Engineer: On this thioredoxin domain-containing protein from Thermodesulfobacteriota, helix, strand and loop meet in a patch where greasy side chains lie among charged ones. How does a nanobody cover the former without leaving the latter stripped of water and short of partners?

The target sequence is MFTAIQDMDFRSTVQSLETGVIIFVKKLCPHCKNMLKVLEKFQAIIPGVPVFTVDSEECPNSMDLAGVERVPTVCVVKKGEISAQKNGLMNPREMAAFYEAA

The starting nanobody is EVQLVESGGGLVQPGGSLRLSCAASGSISSFLITAWYRQAPGKGRELVAGITSDGSTNYADSVKGRFTISRDNAKNTLYLQMNSLRPEDTAVYYCAFSKGLVKREEYFDYWGQGTLVTVSS

This is the structural model for those sequences.
Amino acid sequence: MFTAIQDMDFRSTVQSLETGVIIFVKKLCPHCKNMLKVLEKFQAIIPGVPVFTVDSEECPNSMDLAGVERVPTVCVVKKGEISAQKNGLMNPREMAAFYEAA
Amino acid sequence: EVQLVESGGGLVQPGGSLRLSCAASGSISSFLITAWYRQAPGKGRELVAGITSDGSTNYADSVKGRFTISRDNAKNTLYLQMNSLRPEDTAVYYCAFSKGLVKREEYFDYWGQGTLVTVSS
Repeated sequence: MFTAIQDMDFRSTVQSLETGVIIFVKKLCPHCKNMLKVLEKFQAIIPGVPVFTVDSEECPNSMDLAGVERVPTVCVVKKGEISAQKNGLMNPREMAAFYEAA
Repeated sequence: EVQLVESGGGLVQPGGSLRLSCAASGSISSFLITAWYRQAPGKGRELVAGITSDGSTNYADSVKGRFTISRDNAKNTLYLQMNSLRPEDTAVYYCAFSKGLVKREEYFDYWGQGTLVTVSS
């Protein structure tokens, strides 16, 4: 289970991260559940990368700051900025490659 | 609403230096990411350097150690110090400002008109 970011903490959390992954999700979202399982496997492939969730329905300011309109969307954070983002599903190896290329 | 104007471009010999300035028509304190992009002839626009509102910087690999980005909120100005210039640095340089956290060209809200830098012997 990944740490959930509240809307009021999103900016400061992103800016504090040297590296990390943030996934935007919503309740009752099968693709979101699938992508969360992918991120668990991703952490086994690239250990030491923190993963966070943002509830898109509770966090409209976070959505705006990240330029996210659809879920699931995975954002890669490097040096306090979102360097890459992708909407939809990936398998764990695609996620690892996406992270490495970000 | 905010207008950005670059200056400081010109013709310089390889190994020379230039300092680019990007003056904003209003306060820049609300912009979370401010950056320099460049576009060489026939190429796409690429990020050169960025600086966040909290002072963190990032650089393209091709310019690390030679270029320094800085930001002066009191003067509403973004700078790029360019040292050890190479012919490959020849491009139009643009400043860009974003109120969001995404460091991608598509997400910058405001752009300058560009200033030409030519590095040639």

Analyst: Every structure and binding outcome here is a computational estimate, and none has been measured. Numbering runs sequentially along each chain, without an antibody scheme.

Engineer: Take G100A, in the binder's CDR3. What does the glycine touch?

Analyst: The starting design has no reliable placement on the target, so no contacts can be assigned. The variant comes out behind in the prediction. Its position is just as uncertain, which leaves no structural explanation.

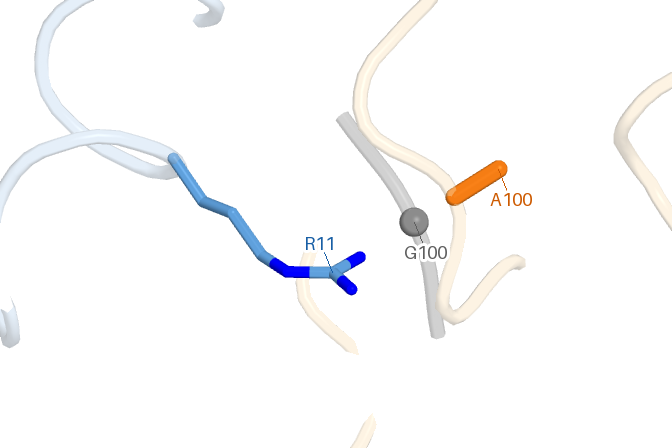
G100A near target R11, with the old binder laid onto the new pose; in close-ups the old side chain is gray, the new one orange and target residues blue. Throughout, dashed lines are the polar contacts of just the one model drawn; the text goes by what most predictions agree on, which may be fewer bonds.

Engineer: What about G100R, at that same glycine?

Analyst: Predicted binding is greatly improved, and this becomes the best design so far. The binder now has a defined position, with R100 hydrogen bonding to the backbone of target D64 and resting against L65 and G67. Arginine probably suits this spot because its long stem can cover nonpolar surface while its tip donates hydrogen bonds.

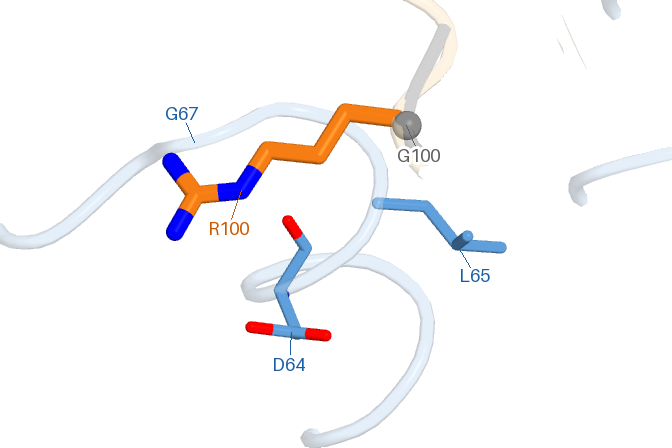
G100R with target D64, L65 and G67.

Engineer: Binder K103 lies against target E81 and S83 and makes a backbone-to-backbone hydrogen bond with I82. What does K103R do?

Analyst: It comes out ahead in the prediction and is carried forward. R103 keeps the backbone bond and the E81 contact, leaves S83, and forms a salt bridge with E81. The charge is the same, so any benefit plausibly comes from how arginine's broad tip meets the carboxylate.

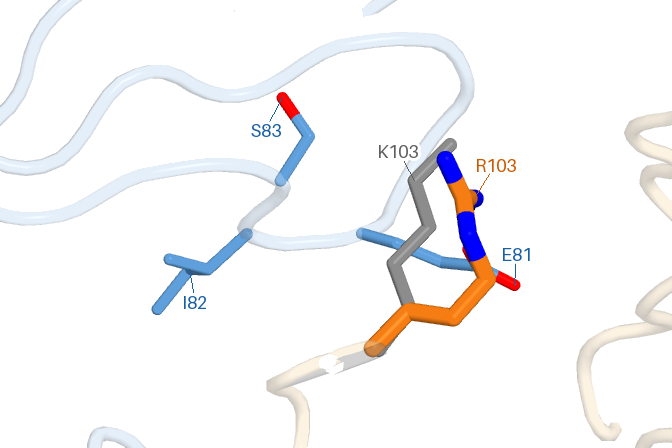
K103R with target E81, I82 and S83.

Engineer: In that design, binder R100 touches target L65 and meets D64 through both a backbone hydrogen bond and a salt bridge. How does R100Y fare?

Analyst: It is predicted to bind much worse, and the model can no longer place the binder reliably. A rigid, neutral ring presumably cannot reproduce arginine's flexible reach toward the acidic D64.

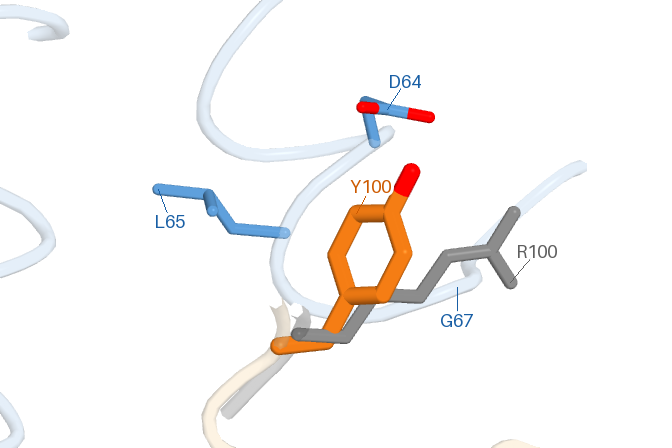
R100Y laid onto the earlier design's pose, with target D64, L65 and G67.

Engineer: In CDR1, binder L32 rests against target R11. What happens with L32T?

Analyst: The predicted effect is strongly negative, with no dependable binding arrangement. Threonine is shorter and more polar, so it may fail to cover R11's hydrocarbon stem or to support the neighboring binder loops.

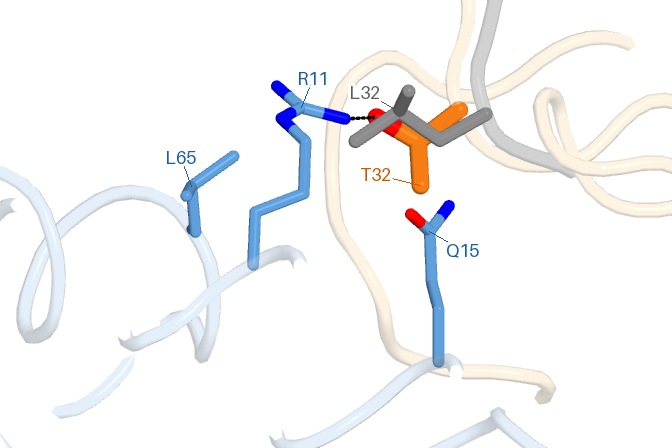
L32T with target R11, Q15 and L65.

Engineer: Binder R104, in CDR3, only grazes target S83 and Q85. What about R104F?

Analyst: Predicted binding is essentially unchanged, so arginine stays. The ring lies along target S83, A84 and Q85, and binder R103 picks up S83. Extra contact with this fairly polar stretch apparently brings little net benefit.

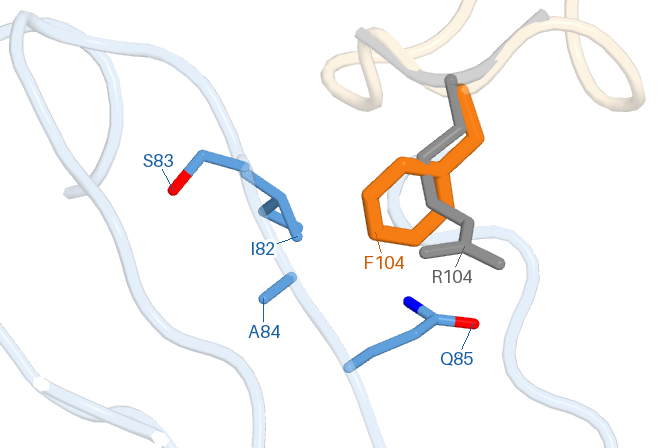
R104F with target I82, S83, A84 and Q85.

Engineer: And K99R, where the binder's CDR3 lysine just brushes target L65?

Analyst: The prediction stays about level, and lysine is kept. Arginine also hardly reaches L65, so exchanging these positive side chains seems to alter little that the target encounters.

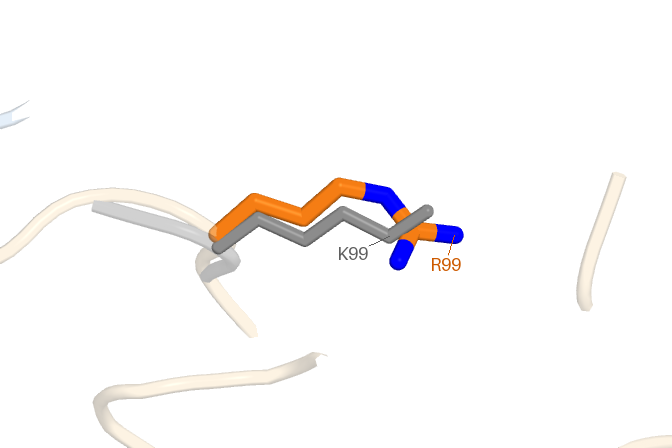
K99R, with no target residue close enough to be drawn.

Engineer: In CDR2, binder N58 touches target K79 and hydrogen bonds to E81. What does N58R give?

Analyst: It is predicted to bind about equally well and is not adopted. R58 keeps the K79 contact, forms a salt bridge with E81 and hydrogen bonds to the backbone of target K78. Those gains may be offset by the cost of shedding water and immobilizing a long side chain.

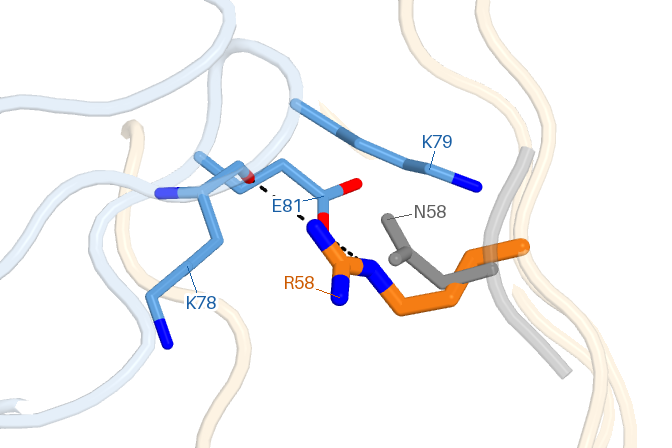
N58R with target K78, K79 and E81.

Engineer: Binder L101 in CDR3 nestles among target F10, R11, V14, Q15 and L65, while its backbone hydrogen bonds to those of L65 and I82. How about L101F?

Analyst: That replacement is computed to be highly unfavorable. Phenylalanine keeps all those contacts and also lies against I82, so the contacts alone don't explain the result. The ring may be too large or too flat for this hollow.

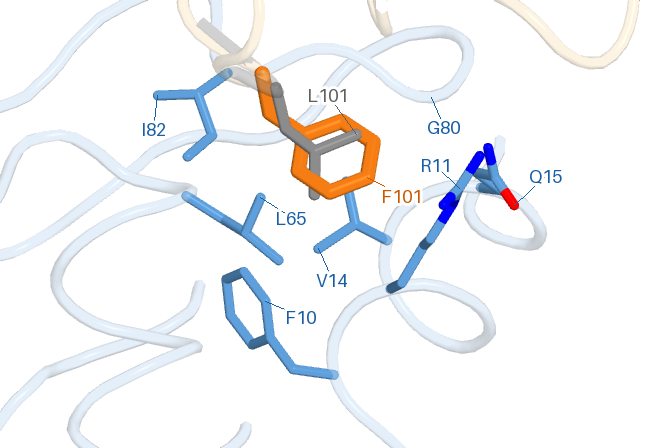
L101F with target F10, R11, V14, Q15, L65 and I82.

Engineer: What does R100V do to the binder arginine that reaches target D64 and L65?

Analyst: Predicted binding is sharply reduced. Valine still touches L65, but the hydrogen bond and salt bridge to D64 disappear, and binder L101 loses its packing against L65. A short, branched side chain seems both to miss the polar partner and to unsettle its neighbor.

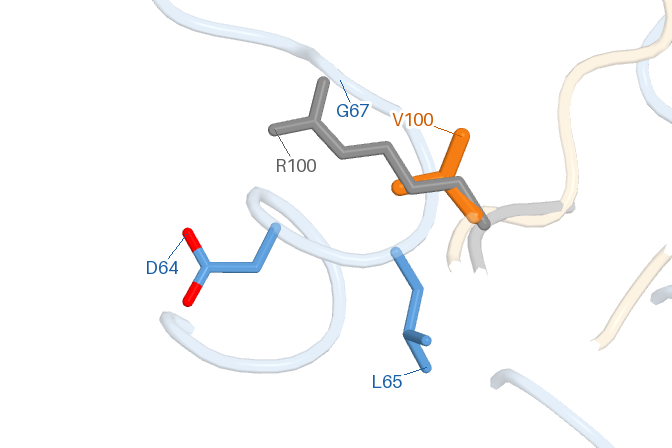
R100V with target D64, L65 and G67.

Engineer: And L101D, at the binder leucine enclosed by target F10, V14, L65 and their neighbors?

Analyst: The variant comes out far behind in the prediction, with its position on the target unresolved. Burying a carboxylate among nonpolar side chains is costly, which is the likely cause.

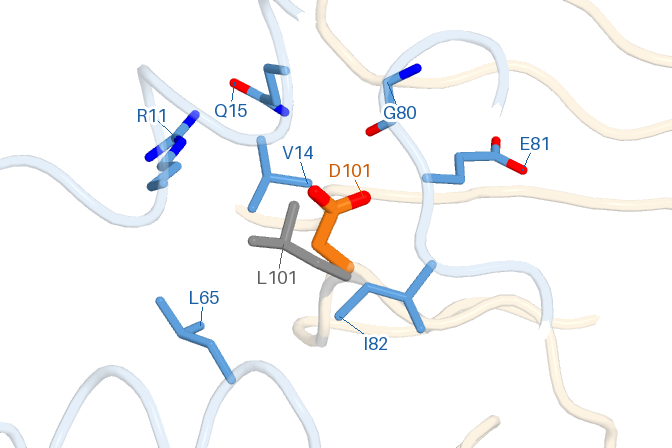
L101D laid onto the earlier design's pose, with target R11, V14, Q15, L65 and I82.

Engineer: Consider L32K together with L101W. The first binder leucine leans on target R11, and the second fills the hollow by V14 and L65.

Analyst: The pair is predicted to bind far worse, and no trustworthy arrangement emerges. Lysine could repel R11, and tryptophan could overcrowd the hollow, but their shares of the loss cannot be separated.

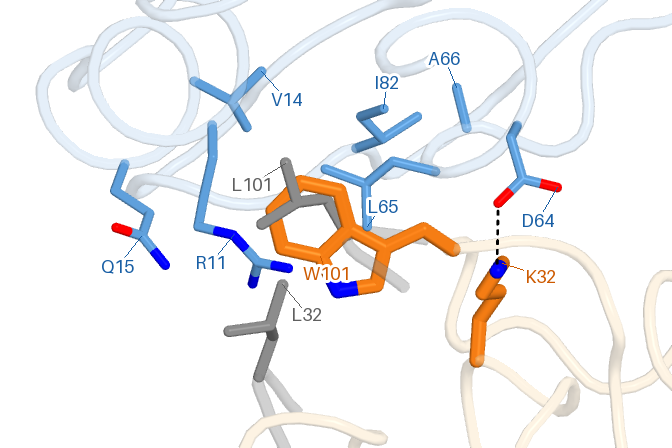
L101W in the variant that also carries L32K, with target R11, V14, Q15, L65 and I82.

Engineer: What about L32F alone, again at the binder's contact with target R11?

Analyst: The predicted effect is negative. F32 keeps R11 and reaches target L65, but binder D54 loses touch with target Q15, and binder R100 loses its hydrogen bond and salt bridge to D64. The larger ring may gain its contact by displacing the surrounding loops.

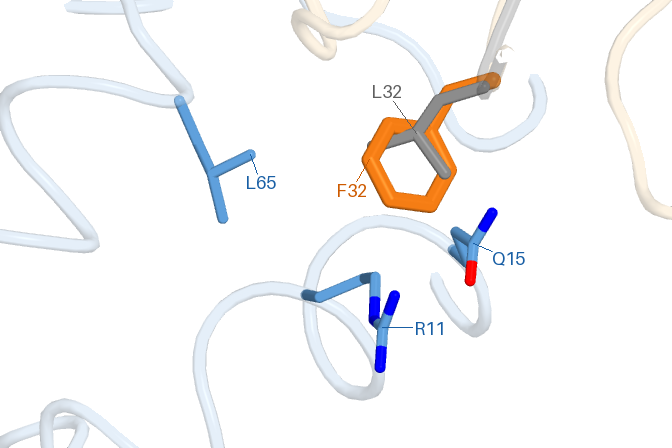
L32F with target R11, Q15 and L65.

Engineer: Binder S56 in CDR2 makes only glancing contact with target K79. How does S56E fare?

Analyst: There is no appreciable change in predicted binding, so serine remains. Glutamate settles against K79 but also approaches the target's negatively charged E18. Attraction and repulsion may roughly cancel.

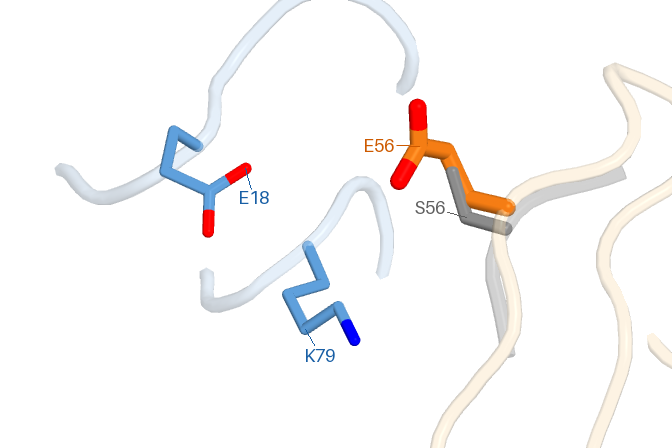
S56E with target E18 and K79.

Engineer: Now take N58R with R103M. Binder N58 touches target K79 and hydrogen bonds to E81, while binder R103 has the E81 salt bridge and the backbone bond to I82.

Analyst: This combination comes out behind in the prediction. M103 keeps the backbone bond and touches E81 without pairing with its charge. R58 forms a salt bridge to E81 but leaves K79, and binder I33 loses its E81 contact. Since N58R alone makes little difference, methionine or its interplay with R58 is the likelier cause, perhaps through a poorer fit around E81.

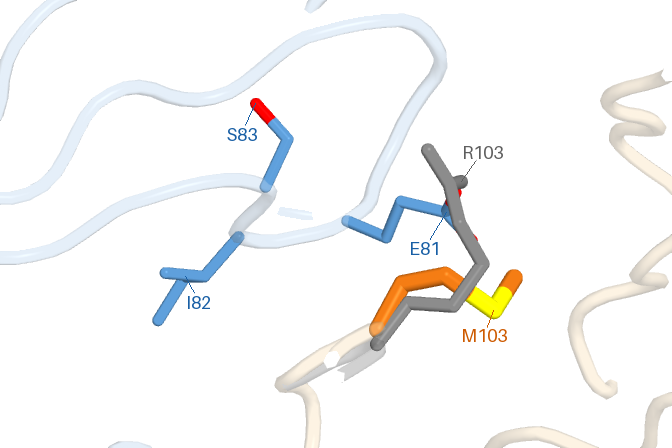
R103M in the variant that also carries N58R, with target E81, I82 and S83.

Engineer: What about D54T with R103P? Binder D54 in CDR2 rests on target Q15, and R103 still has its links to E81 and I82.

Analyst: Predicted binding is greatly improved, making this the best design so far, with both replacements carried forward. T54 still rests on Q15. P103 touches E81 but gives up the salt bridge and, having no amide hydrogen, the backbone bond to I82. Elsewhere, binder S56 hydrogen bonds to the backbone of target K79, the backbone of binder T57 also bonds to K79, and binder L101 gains packing against I82.

Proline may stiffen CDR3 in a suitable shape, and removing aspartate's charge may let CDR2 settle closer. Neither replacement appears alone, so neither can take the credit, but the salt bridge at 103 is evidently dispensable in this combination.

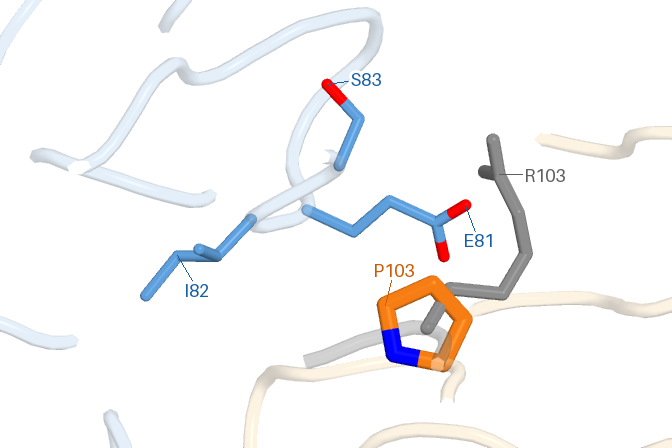
R103P in the variant that also carries D54T, with target E81, I82 and S83.

Engineer: Binder L101 now touches target F10, V14, Q15, L65 and I82. What does its isomer do, in L101I?

Analyst: It is computed to be very unfavorable. The backbone bonds survive, but the side chain loses F10 and L65, and binder R104 loses the hydrogen bond and packing it has with target Q85 in the best design so far. Isoleucine branches nearer the backbone, which suggests that the hollow selects for shape as well as greasiness.

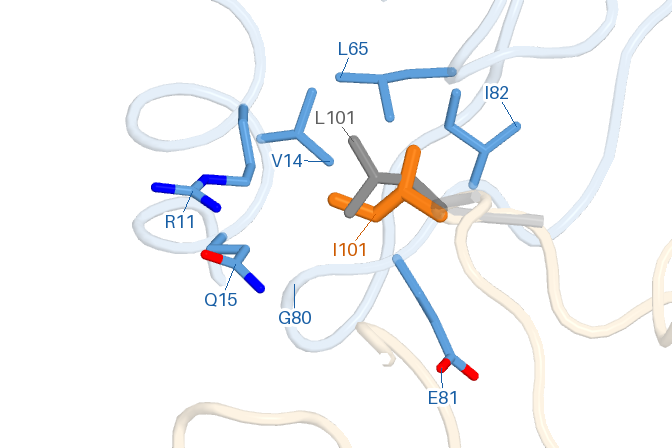
L101I with target V14, Q15, L65 and I82.

Engineer: Next door, binder V102 sits against target A66 and I82. And V102I?

Analyst: Predicted binding is about the same, and valine stays. Isoleucine keeps I82 and trades A66 for Q85, while binder L101 loses its packing on I82 and binder R104 its links to Q85. The added carbon seems merely to redistribute contact.

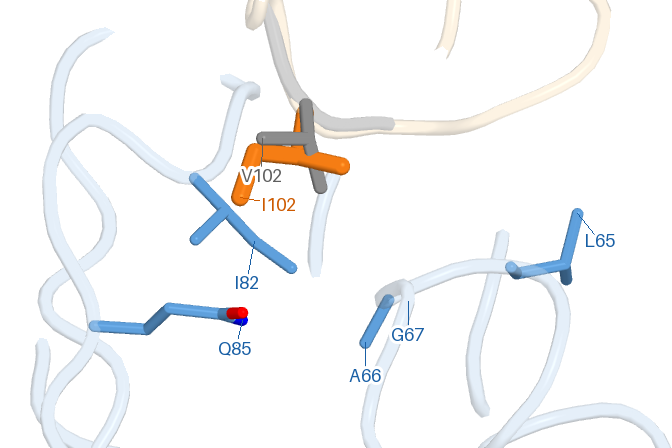
V102I with target A66, I82 and Q85.

Engineer: Binder R100 currently hydrogen bonds to the backbone of target D64 and touches L65. What does R100G do here?

Analyst: It is predicted to bind worse, so arginine is retained. Glycine loses the hydrogen bond and scarcely reaches L65. The binder still has a defined position, which suggests that the rest of the interface can now hold it, although arginine continues to contribute.

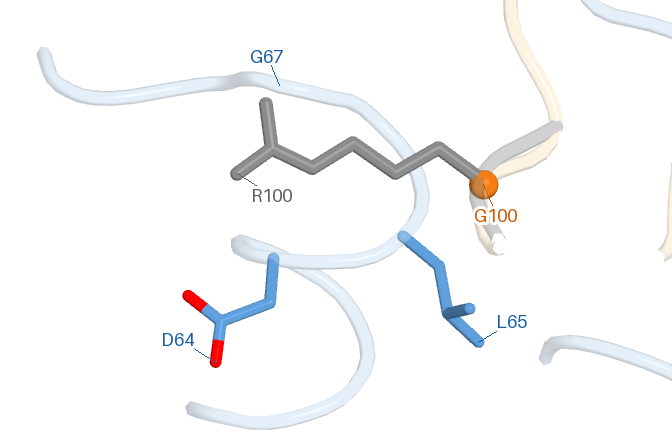
R100G with target D64, L65 and G67.

Engineer: Which design is best overall?

Analyst: The one carrying D54T, G100R and K103P relative to the start, with position 103 passing through arginine on the way. It is predicted to bind far better than the starting nanobody, and its interface is modelled with confidence.

Its sequence is EVQLVESGGGLVQPGGSLRLSCAASGSISSFLITAWYRQAPGKGRELVAGITSTGSTNYADSVKGRFTISRDNAKNTLYLQMNSLRPEDTAVYYCAFSKRLVPREEYFDYWGQGTLVTVSS

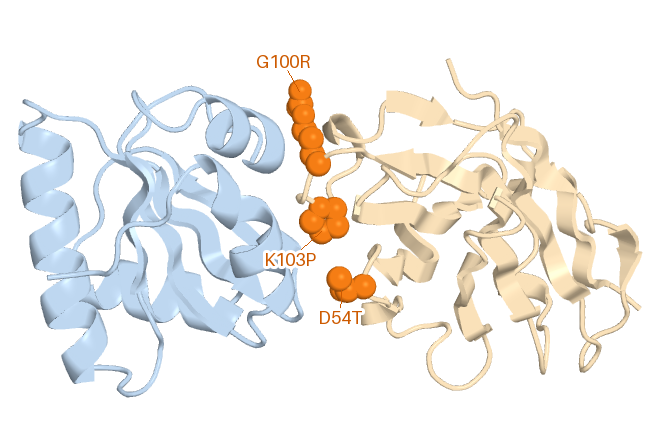
The whole final complex, with the target pale blue, the binder pale orange and side chains that differ from the start as orange spheres.

Engineer: So what does this target want from a binder?

Analyst: The predictions favor a CDR3 that sets leucine 101 into the hollow formed by target F10, V14, Q15, L65 and I82, with its backbone bonded to L65 and I82. Beside it, they favor arginine at 100, reaching across L65 to the D64 backbone. Valine or isoleucine serves at 102, and proline at 103 does well in company with threonine at 54. Binder R104 and Y107 add hydrogen bonds to target Q85 and the G67 backbone.

In CDR1, the favored residue at 32 is leucine, against target R11. CDR2 supplies small, neutral polar groups, with binder S53, S56, T57 and N58 hydrogen bonding along target Q15, K79 and E81.

The predictions argue against rings, negative charge or branching near the backbone at binder position 101, against short or aromatic side chains at 100, and against threonine or phenylalanine at 32. Added contact or charge at 56, 58 and 104 brings no computed advantage, so a close fit at the center looks more valuable than extra interactions around the rim.